The starting design is a 74-residue helical minibinder that rests its first and third helices against HpaR, the regulator of the homoprotocatechuate degradation operon in Pseudomonadota. None of these binders has been made or tested, and every structure and binding effect is a prediction.

Target sequence: MTSTQKNIPLLLMRVRELMMRNFRPILTEWNLTEQQWRILRALYESKTLEPRELCDICCILSPSMAGILKRMEELNLIVKVPSKLDKRRVLVEIYPGVESMVKKILEANMKAYDAFAKQIGENLLIELEANLVSVLQKQAELEESMD

Starting binder: GKESLIQEVLDDIQADIDYVKEEAEKKGNKKVEELVEQFEAVFQFIKDNGEEEIIYDNADIFQNALMQIAAQAQ

Here is the predicted structure of the unmutated complex.
């Protein structure tokens, strides 16, 4: 075996690119950046979130998040509402009716994933996902035990 | 269009670069200052060569790298 087979980070980057080639055109067709999509998906799953929670979930720094949310509000993709518990705090929600667009994008992403899975091998991708999740779970366990 | 989306992503990454530079200067963290300046140099080189679509297609990688640089400033 050569040293290139021991280079897991490079392999992961190349596999990521193979997958993302199928997804990027979908977002561009809907006139969304990947960052906007991450925010919409997070809100679709959680219903309401604070901007700080979005930063953590979406891995986006505060300056980018502030600009992205401003533009998404201008595009009627999200709405900012005062928290009922603390009106000094702002909550972010999907703009009314945009859930149907999120659902259509999720369906398009699923179809693209299914096509890729048929091309590569469905069982191969299932095994890959299980191994990736296991690595992440093991790392989380190790970090907790280092307390 | 796509060009408008690309420009939005470029502007967002630049805003994050400027933020990290300000935080590193405020804390006197010379290592982070050097890292973010190197990151910015690569970012600007790609833009100067008309390859902005590479940044757009890989925006999550660029933002995660910058987030890791920012974490060293803390």
């Amino acid at each position: 075996m050569t040293s290139t087979q021991k280079n897991i980070p490079l392999l992961l980057m190349r596999v990521r690119e193979l997958m993302m080639r199928n997804f990027r055109p979908i977002l561009t067709e809907w006139n969304l950046t990947e960052q906007q999509w991450r925010i919409l998906r997070a809100l679709y799953e959680s219903k309401t979130l604070e901007p700080r929670e979005l930063c953590d979930i979406c891995c986006i720094l505060s300056p980018s998040m502030a600009g992205i949310l401003k533009r998404m509000e201008e595009l009627n993709l999200i709405v900012k509402v005062p928290s009922k518990l603390d009106k000094r705090r702002v909550l972010v929600e999907i703009y009314p009716g945009v859930e149907s667009m999120v659902k259509k994008i999720l369906e398009a992403n699923m179809k693209a994933y299914d096509a890729f899975a048929k091309q590569i091998g469905e069982n191969l991708l299932i095994e890959l996902e299980a191994n990736l999740v296991s690595v992440l779970q093991k790392q989380a366990e190790l970090e907790e035990s280092m307390d | 269009g796509k060009e408008s989306l690309i420009q939005e992503v470029l502007d967002d990454i630049q805003a994050d670069i400027d933020y990290v530079k300000e935080e590193a200067e405020k804390k006197g963290n010379k290592k982070v200052e050097e890292l973010v300046e190197q990151f910015e140099a690569v970012f600007q080189f790609i833009k100067d060569n008309g390859e902005e679509e590479i940044i757009y297609d890989n925006a999550d990688i660029f933002q995660n790298a910058l987030m890791q640089i920012a974490a060293q400033a803390q």

Along binder helix 1, K2, L5 and V9 cover a patch formed by the target's T28, N31, L32 and T33. The binder's E8 and D12 form salt bridges with target R71, its D16 hydrogen-bonds to target S64, and its Y19 leans on target P63. On helix 3, D57 and D60 pair with the target's R24 and R16 respectively, Q63 hydrogen-bonds to target Q35, and M67 lies across the target loop from C59 to L61.

The first variant combines E8Q and D16F in helix 1, and it is predicted to bind more weakly. No reliable bound arrangement emerges, so only the old contacts offer clues. Glutamine lacks the charge that paired with target R71, and phenylalanine cannot reproduce aspartate's hydrogen bonds to the side chain and backbone of target S64. Either loss could matter.

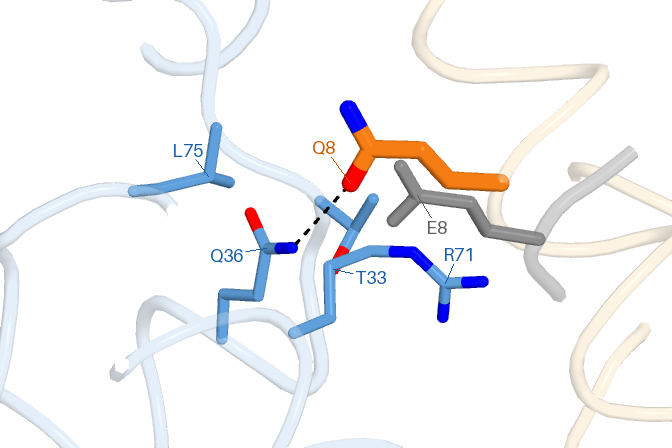
E8Q, with the old side chain in gray, the new one in orange, and target residues T33, Q36, R71 and L75 in blue. The close-ups each come from a single predicted structure, whose polar contacts are dashed; the text counts only contacts that most of the models share.

With E8W, I46L and M67I, computed binding goes up. Tryptophan gives up the salt bridge to target R71 but still lies against that residue, and its broad ring also reaches target Q36 and L75. Position 46, in helix 2, has no lasting target contact before or after. I67 keeps target C59 and L61 while letting go of I60, and binder D12 loses a backbone hydrogen bond to target S64. The wider packing of W8 is a plausible cause, though it is not isolated here. All three substitutions pass into the running best.

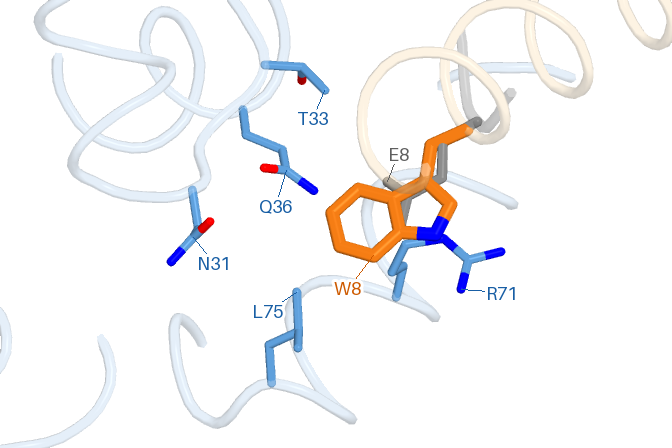
E8W beside target Q36, R71 and L75.

D60K, alone in helix 3, sends computed binding sharply down. The aspartate formed a salt bridge with target R16 while sitting close to the like charge of target E34. Lysine might seem a good partner for that glutamate, but the variant cannot be placed on the target with confidence. Reversing the charge probably turns the attraction to R16 into repulsion.

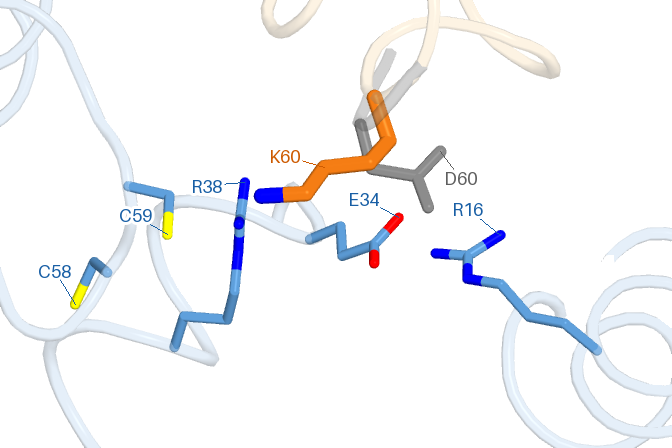
D60K among target R16, E34, R38 and C59.

A variant carrying V9R, A15I and I67V is predicted to bind much more weakly. Where valine rested on target T33, R9 hydrogen-bonds to target Q35 and brings its positive charge near target R38. I15 makes fuller contact with target P63, while the shorter V67 loses target C59. Elsewhere, binder Y56 and D60 gain contacts with target arginines, and binder Q63 stops packing against Q35. Repulsion and lost packing may outweigh these gains.

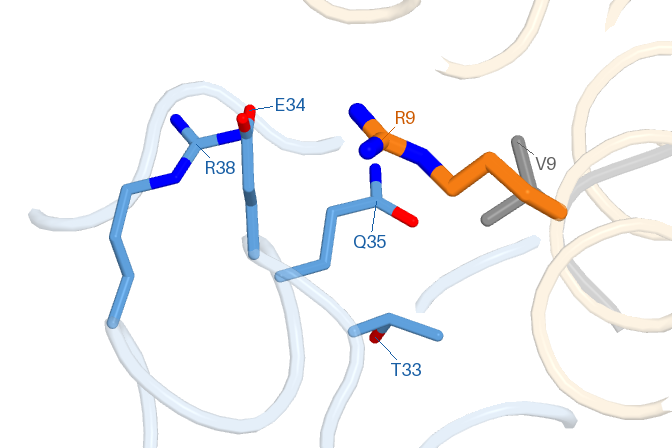
V9R with target T33, E34, Q35 and R38.

Computed binding also falls steeply with L5F, D60H and N64R, which leave the complex without a dependable structure. Phenylalanine adds bulk where leucine fitted against target T28 and the N31 to T33 loop. Histidine removes the negative charge facing target R16, and arginine puts a long, positive side chain where asparagine only grazed target C59. Their effects cannot be separated.

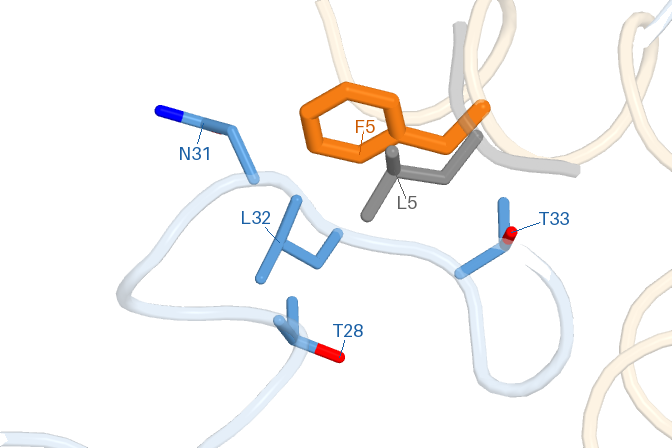
L5F, laid onto the earlier design's pose, near target T28, N31, L32 and T33.

Next come G1I, D57A and L66E, and the binder is predicted to bind far more weakly. How it would sit is uncertain. G1 and L66 were at the fringe of the interface, near target N31 and L61 respectively, whereas D57 lay against target R24. Removing an acid beside that arginine may hurt, as may swapping a hydrophobic helix residue for a charged one.

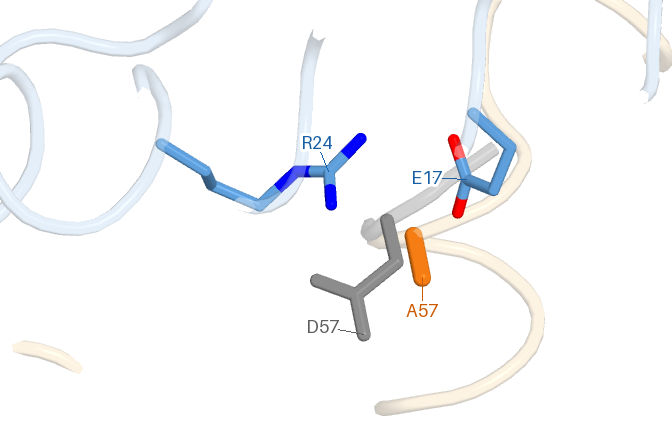
D57A alongside target E17 and R24.

On its own, L5W lowers computed binding by a wide margin. Leucine nestled against target T28, N31, L32 and T33, and with tryptophan no convincing fit appears. The likely reading is that this part of helix 1 sits too close to the target loop to accommodate a large, rigid ring.

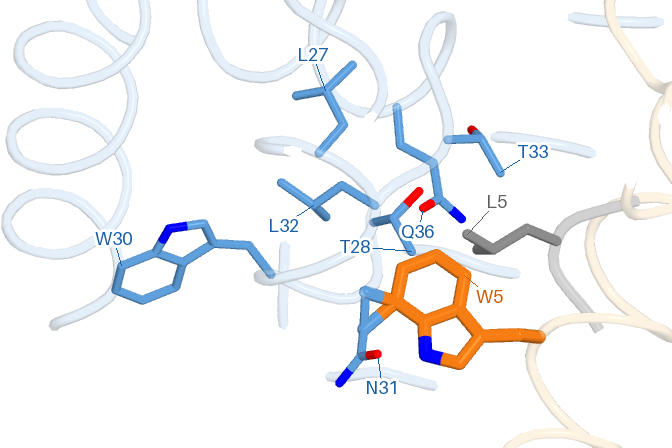
L5W next to target T28, N31, L32 and T33.

The pair K2L and E53K is predicted to bind more tightly. Leucine touches target T28 just as lysine did, and position 53 in helix 3 makes no persistent target contact in either form, so the contacts do not explain the gain. Both substitutions join the running best.

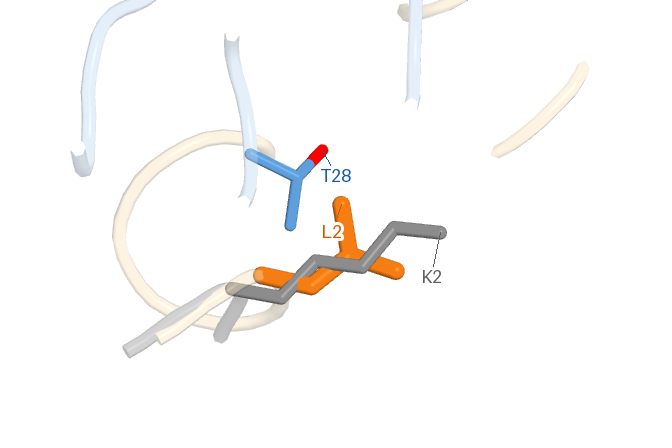
K2L and target T28.

When Y19V and Q63H are introduced together, computed binding goes down a long way, and the binder has no well-defined position. Valine has much less reach than the tyrosine ring that met target P63. In the running best, Q63 hydrogen-bonds to both target Q35 and R38, a geometry that the stiffer histidine may be unable to match.

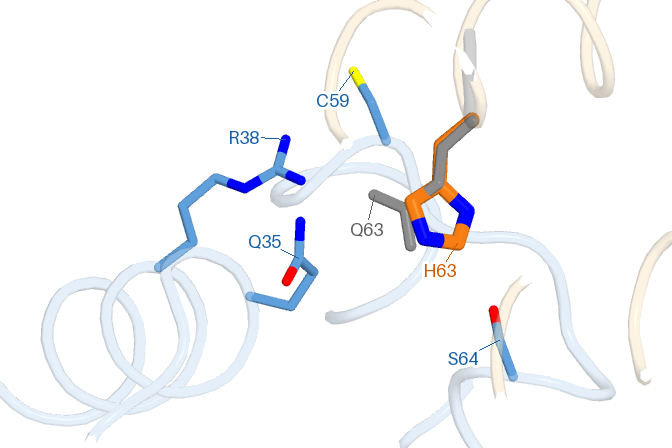
Q63H, overlaid on the earlier design's pose, with target Q35, R38, C59 and S64.

W8M with D60A is predicted to bind much more weakly. Methionine holds on to target R71 but loses Q36 and L75, while alanine gives up the salt bridge to target R16 and only skims its surroundings. A new contact between binder I61 and target M13 apparently cannot make up for losses on both helices.

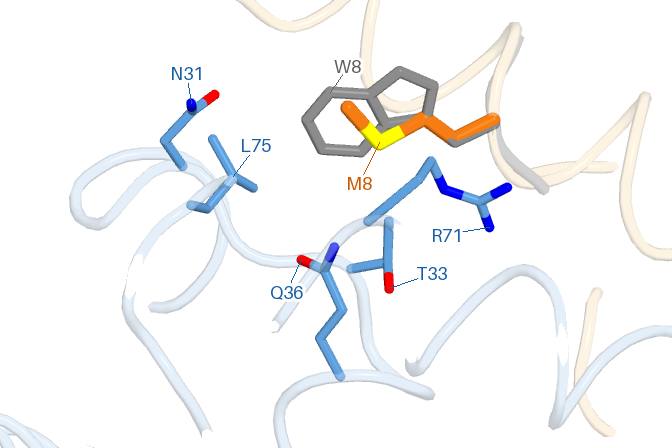
W8M facing target Q36, R71 and L75.

D60K returns in the company of G1T, and computed binding again drops heavily. There is no trustworthy complex to inspect. Glycine at the binder's tip scarcely met target N31, and D60K has already caused a large drop alone, so the charge reversal opposite target R16 is probably explanation enough.

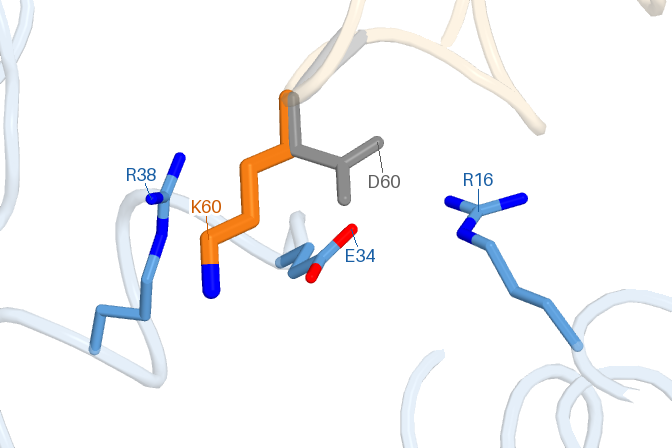
D60K, placed on the earlier design's pose, with target R16, E34 and R38.

The substitutions D12L and L66F give a variant predicted to bind far more weakly, with its placement unresolved. D12 sat against target S64 and I68, and leucine removes its charge and its side chain's ability to accept hydrogen bonds. Phenylalanine enlarges a residue that only brushed target L61. Either change might disturb the fit.

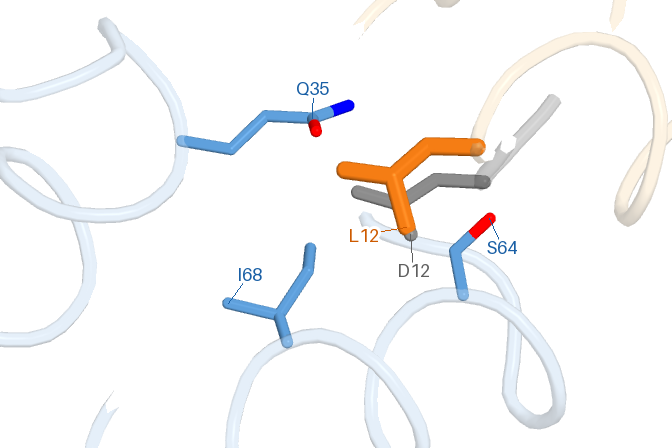
D12L near target Q35, S64 and I68.

Computed binding goes down with the single substitution D57T. Threonine preserves both the backbone hydrogen bond and the packing with target R24, but the salt bridge disappears. Although binder L5 picks up a contact with target T28, the result suggests that the negative charge at position 57 is useful in itself.

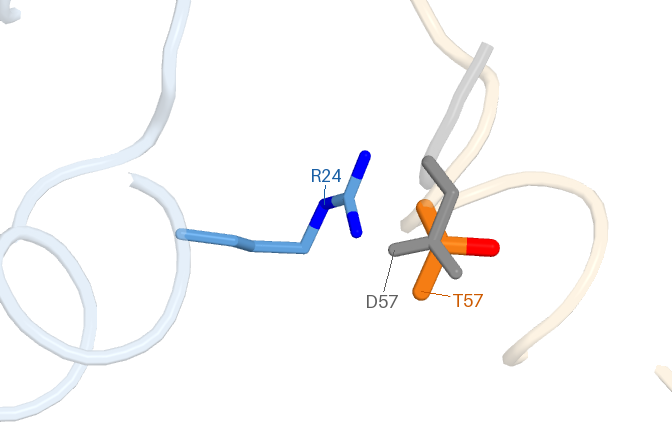
D57T beside target R24.

A variant with D60G and N64L is predicted to bind more weakly. Leucine now settles against target C59, which asparagine hardly reached. Glycine, however, forfeits the salt bridge to target R16 and tends to destabilize helices, costs that may exceed whatever the new packing offers.

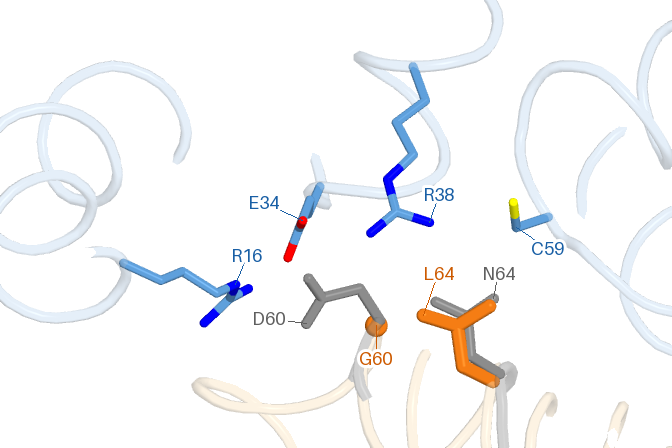
D60G and N64L with target R16, E34, R38 and C59.

A59S, a small change in helix 3, raises computed binding. Alanine made only glancing contact with target Q35, and serine adds a hydroxyl group and a hydrogen bond to it. The neighboring binder D60 also no longer sits close to the like charge of target E34. Both effects could contribute, and this variant becomes the running best.

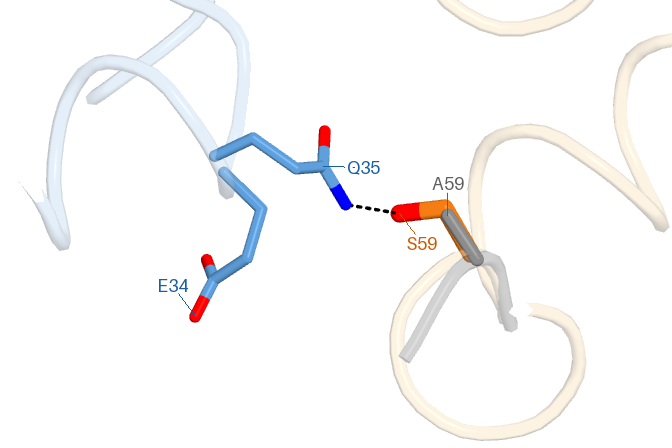
A59S next to target E34 and Q35.

With A70T, computed binding stays about the same. Alanine had no sustained contact with the target, and threonine merely grazes target L61, so this end of helix 3 seems too peripheral for such a modest change to register. The substitution is not kept.

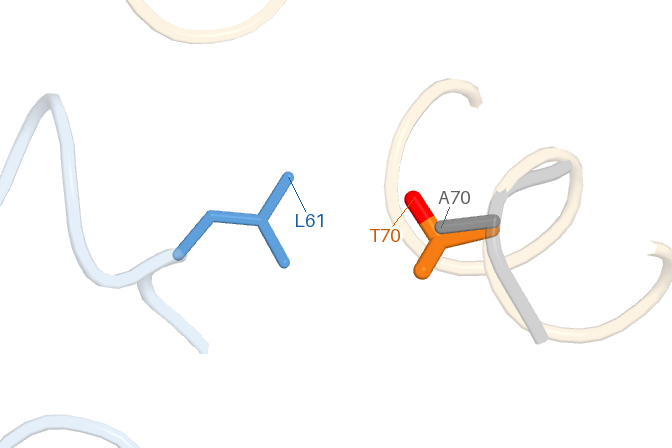
A70T and target L61.

The best design overall carries K2L, E8W, I46L, E53K, A59S and M67I. It is predicted to bind far more tightly than the starting design, and its interface is modelled with confidence.

Final binder: GLESLIQWVLDDIQADIDYVKEEAEKKGNKKVEELVEQFEAVFQFLKDNGEEKIIYDNSDIFQNALIQIAAQAQ

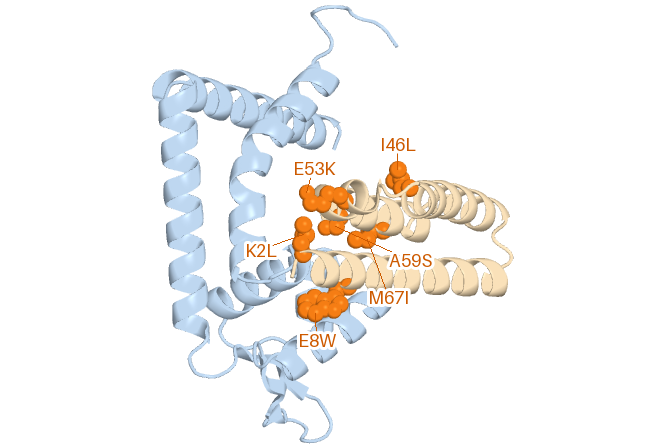
The final complex, with the target in pale blue, the binder in pale orange, and side chains that differ from the start as orange spheres.

The predictions for HpaR favor a binder that meets the target's R16 and R24 with acids, at positions 60 and 57 of helix 3. Every variant that replaces either aspartate is predicted to bind more weakly, and single substitutions support both cases. Nearby, they favor polar side chains that hydrogen-bond to target Q35: serine at 59 and, on less direct evidence, glutamine at 63. A hydrophobic residue at 67 covers target C59 and L61.

On helix 1, the favored pattern is leucine at 5 against the target's N31 to T33 loop and a broad aromatic at 8 across target Q36, R71 and L75. V9, D12, D16 and Y19 also look worth keeping, although they, like position 8, change only alongside other residues. The predictions argue most clearly against lysine at 60 and tryptophan at 5, and more tentatively against a positive charge at 9, close to the target's R38.